User: The target is a histidine kinase/HSP90-like ATPase domain-containing protein from Streptosporangiaceae.

Target sequence: MTGILLSLEFDQNAITHVRHLVQRAAHAAGLIGAALEDYVLAVHEAVTNAVKYGLGPRSIAIWEESGQFCCEVRDSGPGIPYHTLISDELAEHTPLGGRGLWLMRRLTHTTIQTSSTGTTVRLAAPLP

Starting minibinder: DLRTVKPLVVDLHPEHGKKLAERIVEAAFEEAFRQTLRMVKEVKEEFGVDKIMVLIIDEEGTAFLLSEVRSPEDLRRFLRTVYGA

All structures and binding effects discussed here are computed rather than observed.

If we introduced p.Met53Trp/p.Arg77Ser, should we expect the binder to improve?

Model: No, expect a decline. In the parent sequence, the best design so far, Met53 rests against target Ile86, and Arg77 forms a salt bridge with target Glu65. Tryptophan adds bulk and serine removes the charge, but the variant has no reliable docked structure, and either change could be responsible.

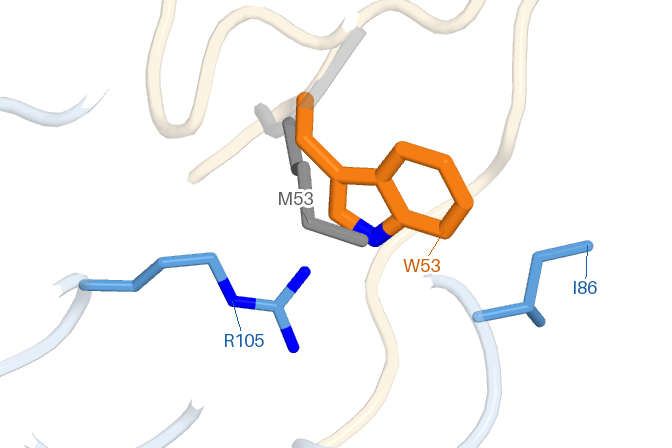
The p.Met53Trp change near target Ile86 and Arg105, with the old side chain gray, the new one orange and target residues blue. The close-ups each come from a single predicted structure, whose polar contacts are dashed; a bond that most other predictions lack is treated as absent in the text.

User: Describe the change in predicted affinity resulting from p.Leu66Ala/p.Glu68Leu.

Model: Predicted affinity falls sharply. Binder Leu66, on the fourth strand, lies against target His109, which also hydrogen-bonds to the backbone of binder Glu68 in the following loop. Trimming one side chain and making the other hydrophobic may disturb this patch, though the variant's placement is too uncertain to tell.

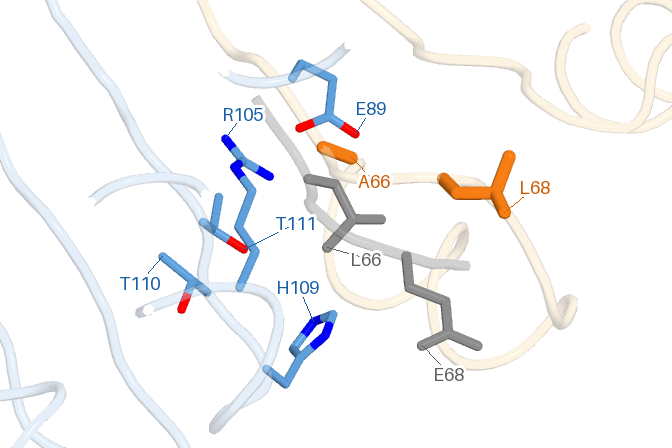
The p.Leu66Ala/p.Glu68Leu changes with target Arg105, His109, Thr110 and Thr111.

User: In terms of binding, is p.Asp58Asn/p.Ala63Lys/p.Glu68Arg an improvement or a regression over the parent sequence?

Model: A large predicted regression, with no dependable binding mode. Binder Asp58 has no steady target contact, while Ala63 and Glu68 use their backbones to bond with target Thr114 and His109, respectively. All three changes make the binder more positive, but this trial cannot separate them.

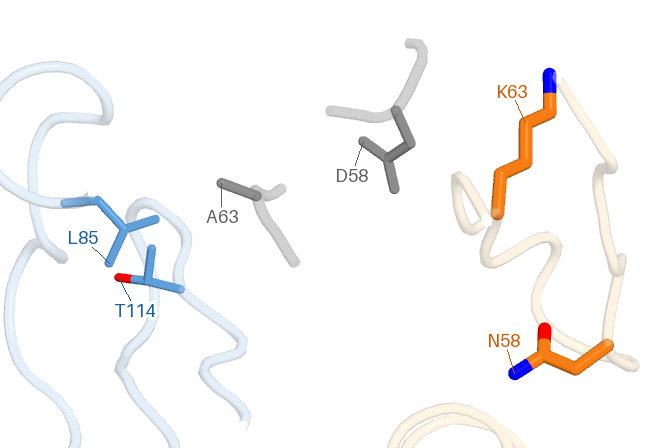
The p.Ala63Lys and p.Asp58Asn changes laid onto the parent's pose, with target Leu85 and Thr114.

User: What is the expected binding outcome of p.Pro7Arg/p.Ala63Lys/p.Glu68Arg?

Model: Probably much diminished binding, again without a trustworthy complex. Pro7, on the binder's first strand, makes no lasting contact with the target. Suspicion therefore falls on the two changes shared with the previous trial.

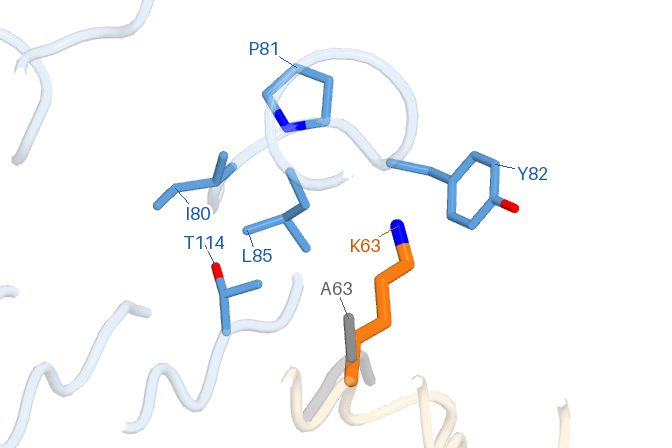
The p.Ala63Lys change among target Ile80, Pro81, Tyr82, Leu85 and Thr114.

User: Should we expect p.Glu68Arg alone to improve the binder?

Model: No, expect a steep decline. This change suffices to leave the docking unresolved, so it could account for both preceding results. Binder Glu68 bonds to target His109 through its backbone, which arginine also has, so that contact does not explain the loss. The charge reversal may be unfavorable here.

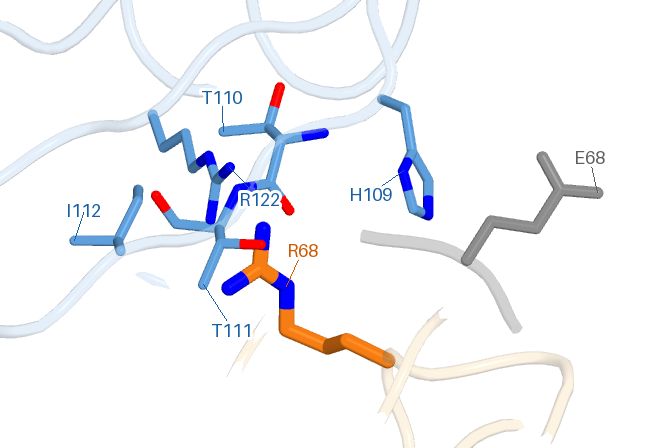
The p.Glu68Arg change laid onto the parent's pose, with target His109 through Ile112 and Arg122.

User: How does predicted affinity respond to p.Leu55Val/p.Arg77Glu?

Model: Predicted affinity rises, and this becomes the parent sequence. The contacts do not readily explain why. On the binder's third strand, Val55 only grazes target Tyr82 and Ile86, where leucine packed, and binder Glu77 replaces the salt bridge to target Glu65 with a like-charge pairing. Binder Asp74 gains a hydrogen bond to target His109, while binder Phe78 leaves target Thr111. Valine's preference for strands may help, but neither change is isolated.

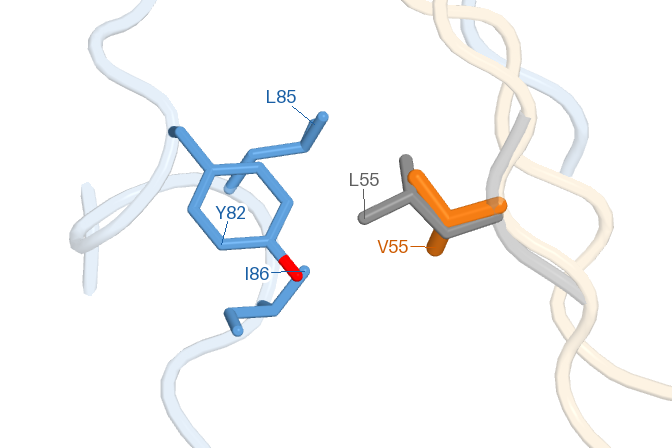
The p.Leu55Val change beside target Tyr82, Leu85 and Ile86.

User: Is p.Leu65Ala an improvement or a regression?

Model: A predicted regression. Binder Leu65 packs against target Leu85 and Arg105 while bonding backbone to backbone with target Ile112. Alanine keeps that bond and the Leu85 contact but no longer reaches Arg105, and binder Met53 loses target Ile86. The position seems to need a larger side chain.

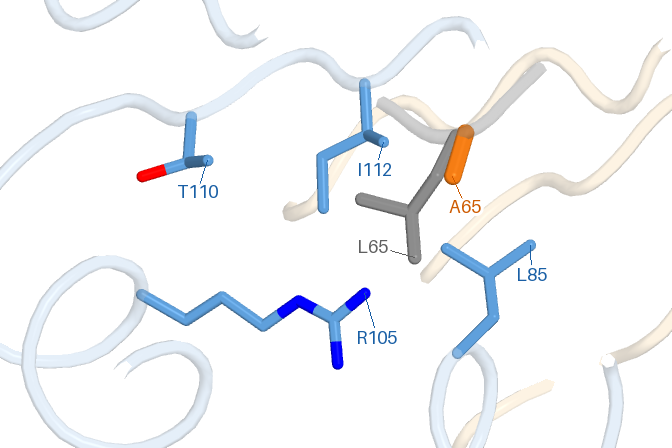
The p.Leu65Ala change with target Leu85, Arg105, Thr110 and Ile112.

User: What is the expected outcome of p.Leu66Thr/p.Phe78Trp?

Model: Probably far weaker binding, with no convincing placement on the target. In the parent sequence, Leu66 just brushes target His109, Thr110 and Thr111, and Phe78, on the second helix, has no steady contact. Such light contacts explain little; a more polar strand residue or a larger ring might upset the binder's own packing.

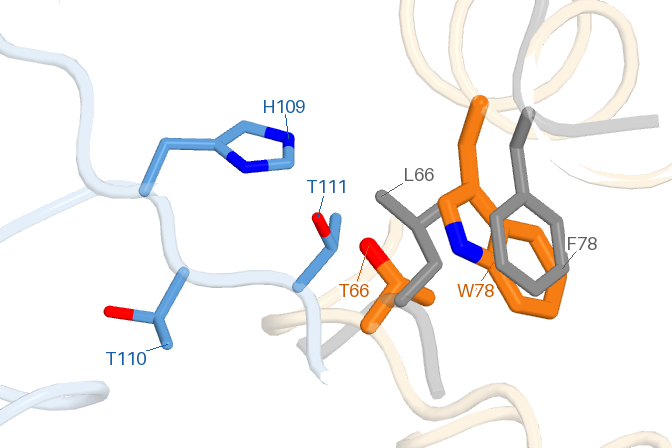
The p.Leu66Thr/p.Phe78Trp changes near target His109, Thr110 and Thr111.

User: If we introduced p.Ala63Lys by itself, should we expect an improvement?

Model: Yes, improvement is expected, and the change is carried forward. Binder Lys63 keeps alanine's backbone bond to target Thr114 and adds packing against target Pro81, Tyr82, Leu85 and Thr114, plus a hydrogen bond to the backbone of target Ile80. Lysine's long hydrocarbon stem and polar tip appear to suit this site. Its earlier pairing with p.Glu68Arg may have hidden the benefit.

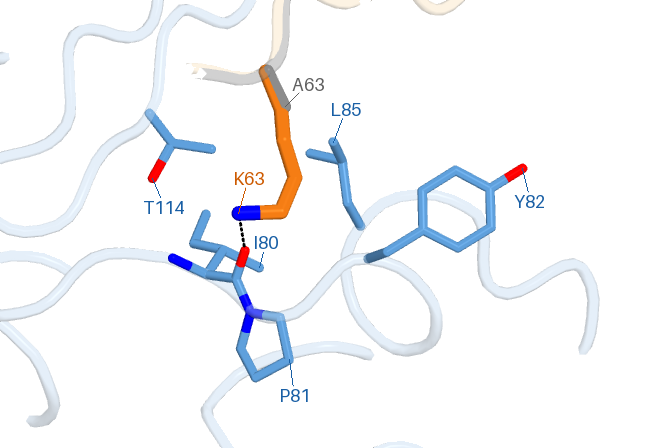
The p.Ala63Lys change with target Ile80, Pro81, Tyr82, Leu85 and Thr114.

User: Describe the effect of p.Met53Gln/p.Asp74Trp on predicted affinity.

Model: Predicted affinity falls steeply, and no reliable complex emerges. Glutamine puts a polar group where binder Met53 meets hydrophobic target Ile86. Tryptophan replaces binder Asp74, a small hydrogen-bond partner for target His109, with a bulky ring. Either could be costly.

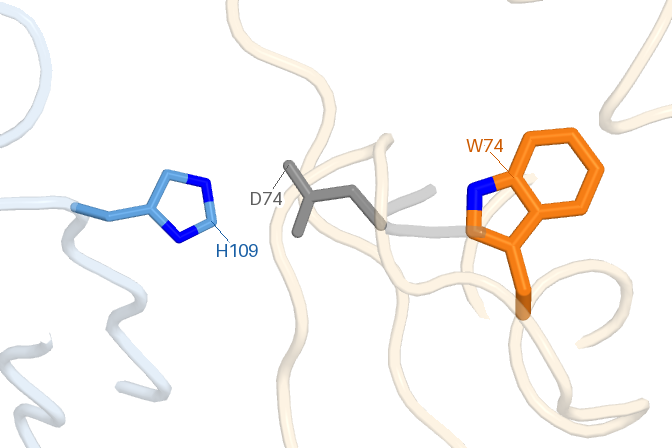
The p.Asp74Trp change laid onto the parent's pose beside target His109.

User: Is p.Val55Leu an improvement or a regression over the parent sequence?

Model: A large predicted regression. Binder Val55 now packs against target Tyr82, and restoring leucine leaves the docking uncertain. Since the starting design accommodated leucine, the preference probably depends on the surrounding residues, perhaps including binder Lys63, which also touches that tyrosine.

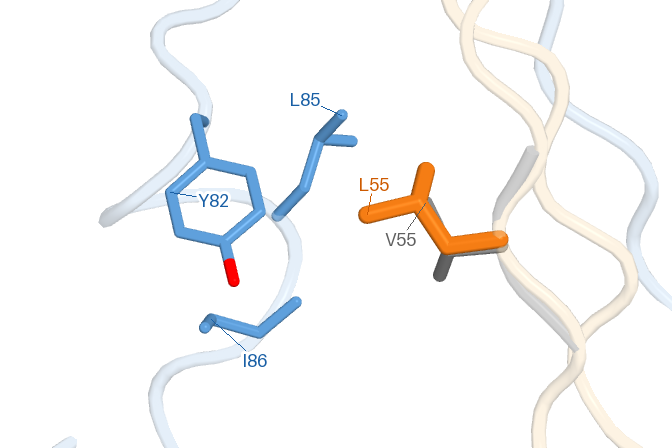
The p.Val55Leu change near target Tyr82, Leu85 and Ile86.

User: What binding outcome is expected from p.His13Val/p.Pro14Asp/p.Ala28Arg?

Model: Probably much improved binding, and all three join the parent sequence. On the binder's first strand, Val13 packs against target Ile86, whereas histidine had no steady contact. Binder loop positions 14 and 28 make no lasting contact before or after. Binder Asp11 and His16 gain hydrogen bonds to target Tyr82 and Asp88, respectively, and binder Met53 reaches target Arg105. The interface broadens, although no single change can take the credit.

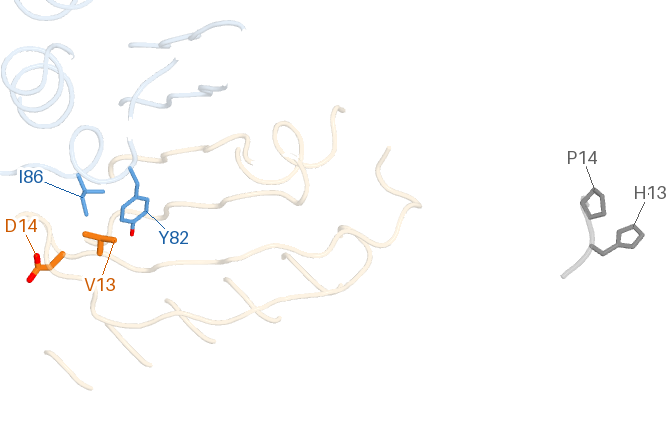
The p.His13Val and p.Pro14Asp changes near target Tyr82 and Ile86, with the old binder laid onto the new pose.

User: Should we expect p.Phe64Leu/p.Leu65His to improve the binder?

Model: No, expect a large decline. Binder Leu64 still touches target Gln113. Binder His65 retains target Leu85, Arg105 and the backbone bond to Ile112, but loses leucine's packing against Ile112. A polar ring may fit that hydrophobic spot poorly, though losing the neighboring phenylalanine could also matter.

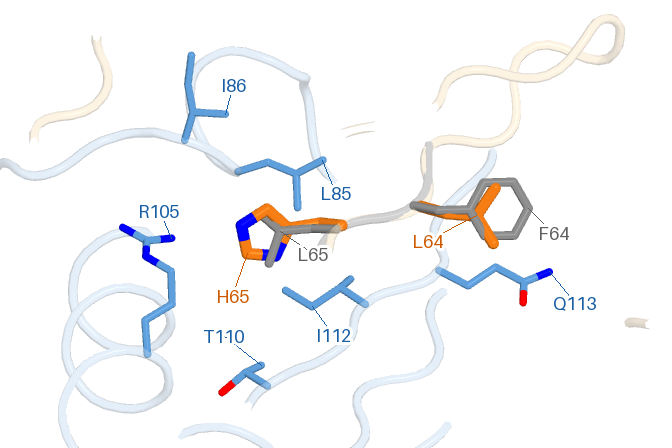
The p.Phe64Leu/p.Leu65His changes with target Leu85, Arg105, Ile112 and Gln113.

User: What happens to predicted affinity with p.Thr81Asn?

Model: Predicted affinity holds steady, so the parent sequence stays. Thr81, on the binder's second helix, hardly reaches target Gln113, while asparagine hydrogen-bonds to it. The new bond may do little more than replace bonds to water.

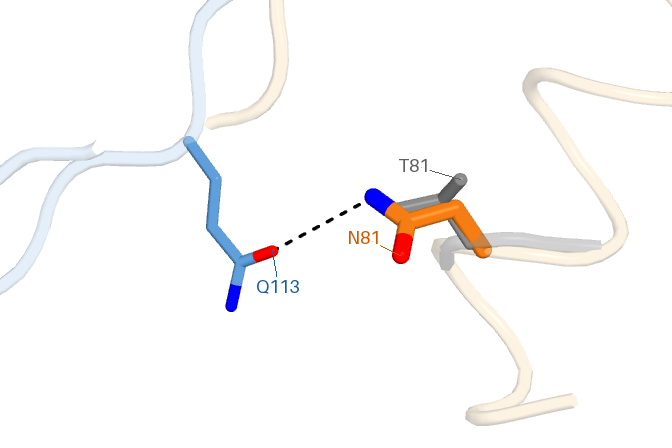
The p.Thr81Asn change beside target Gln113.

User: Is p.Leu65Ala/p.Leu66Phe an improvement or a regression?

Model: A large predicted regression. Binder Ala65 keeps its backbone bond but gives up packing against target Arg105 and Ile112. Binder Phe66 lies against target His109, which leucine only skimmed, while binder Asp74 loses that contact. The ring apparently cannot compensate for the shortened neighbor, and may carry its own cost.

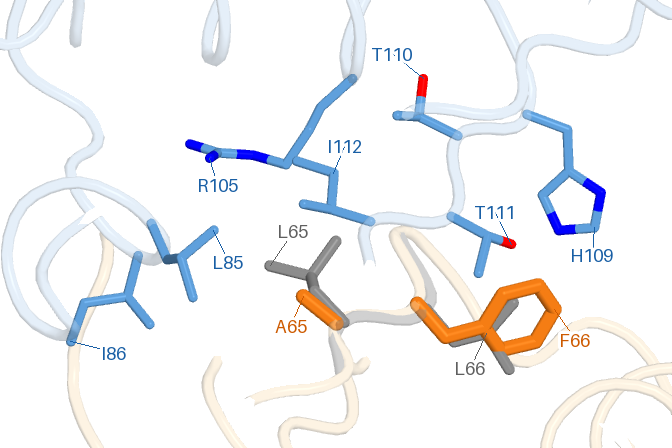
The p.Leu65Ala/p.Leu66Phe changes with target Leu85, Arg105, His109 and Ile112.

User: What is the expected binding outcome of p.Asp11Trp/p.Phe64Leu?

Model: Probably greatly diminished binding. Binder Trp11 trades aspartate's hydrogen bond to target Tyr82 for packing, while binder Val13 and Ile57 lose their contacts with target Ile86 and Tyr82, respectively. The ring may crowd this patch. Binder Leu64 keeps touching target Gln113, but it appears in both this decline and an earlier one, so it remains suspect.

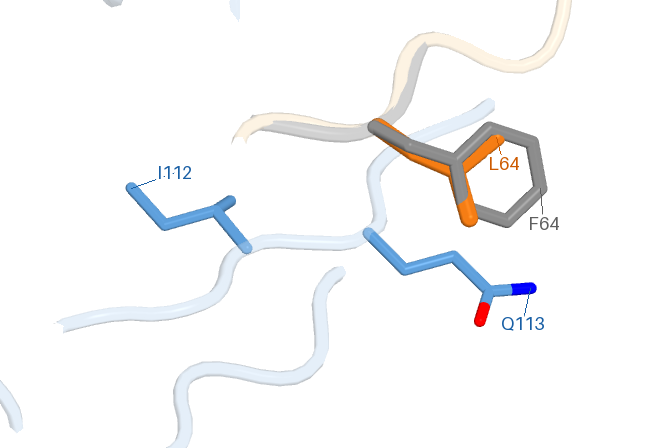
The p.Phe64Leu change near target Ile112 and Gln113.

User: If we introduced p.Val13His/p.Val55Leu, should we expect an improvement?

Model: No, expect no meaningful change, and the parent sequence is retained. Binder His13 keeps valine's contact with target Ile86 and adds packing and a hydrogen bond to target Tyr82. Binder Leu55 touches target Leu85 as well as Tyr82, but binder Leu65 loses target Leu85 and Arg105. Gains and losses may cancel, and leucine at position 55 appears tolerable in this setting.

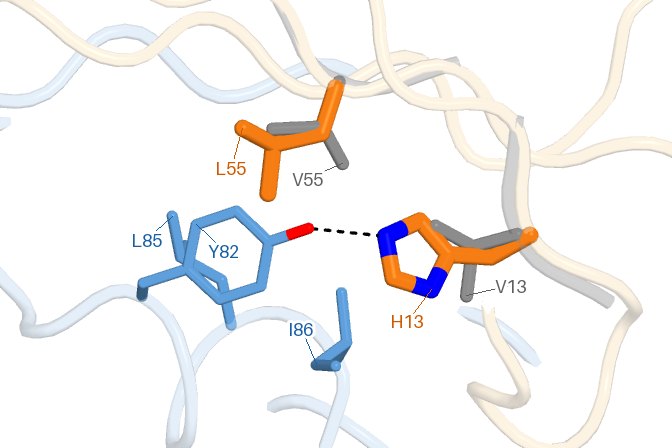
The p.Val13His/p.Val55Leu changes with target Tyr82, Leu85 and Ile86.

User: Describe the change in predicted affinity from p.Lys63Pro/p.Leu65Glu.

Model: Predicted affinity drops sharply, with no credible docked arrangement. Binder Lys63 and Leu65 pair with the backbones of target Thr114 and Ile112. Proline lacks an amide hydrogen for strand pairing and lysine's reach, while glutamate brings charge toward hydrophobic target Leu85 and Ile112. Both plausibly contribute.

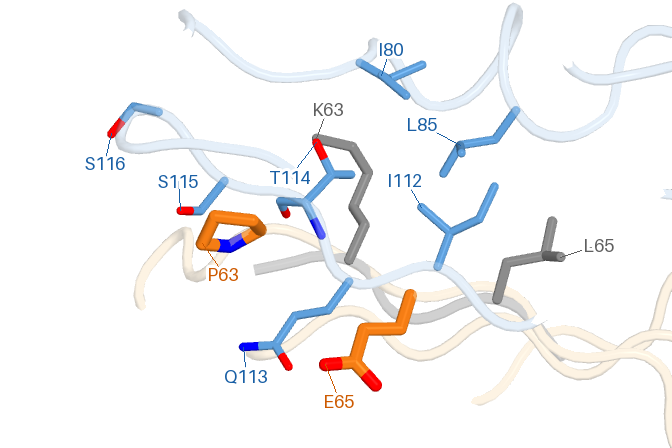
The p.Lys63Pro/p.Leu65Glu changes laid onto the parent's pose, with target Ile80, Leu85, Ile112 and Thr114.

User: Which design is best overall, and what does this target want?

Model: The best carries p.His13Val/p.Pro14Asp/p.Ala28Arg/p.Leu55Val/p.Ala63Lys/p.Arg77Glu. It has a confidently modelled interface and is predicted to bind far better than the start.

Final sequence: DLRTVKPLVVDLVDEHGKKLAERIVEARFEEAFRQTLRMVKEVKEEFGVDKIMVVIIDEEGTKFLLSEVRSPEDLREFLRTVYGA

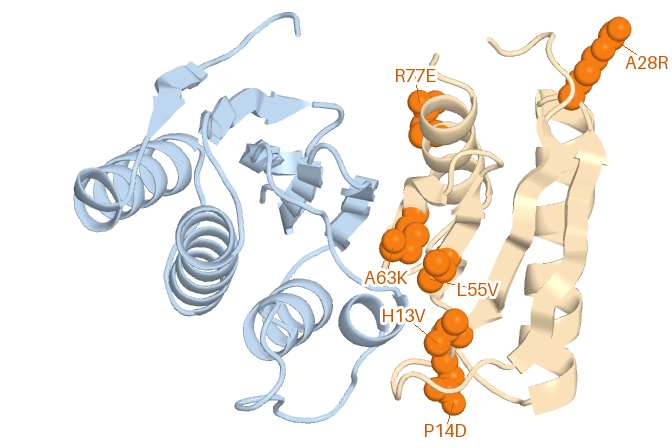
The whole final complex, with the target pale blue, the binder pale orange and side chains differing from the start as orange spheres.

The predictions favor a binder strand whose positions 63, 65 and 67 pair with the backbones of target Thr114, Ile112 and Thr110. The best-supported side chains are lysine at 63, reaching the backbone of target Ile80, and leucine at 65, filling the space by target Leu85, Arg105 and Ile112.

They also favor moderately sized hydrophobic residues, binder Val13, Met53, Val55 and Ile57, over target Tyr82 and Ile86, although His13 with Leu55 performs comparably. Polar partners complete the interface: binder Asp11 with target Tyr82, Glu15 with target Arg106, His16 with target Asp88, and Arg70 and the Glu68 backbone with target His109.

The clearest things to avoid are arginine at binder position 68 and alanine at 65. Proline at 63, polar residues at 53 or 65, tryptophan at 11, 53, 74 or 78, and replacements for Phe64 or Leu66 also fare poorly in the predictions, but appear only in combinations, so their individual costs remain uncertain.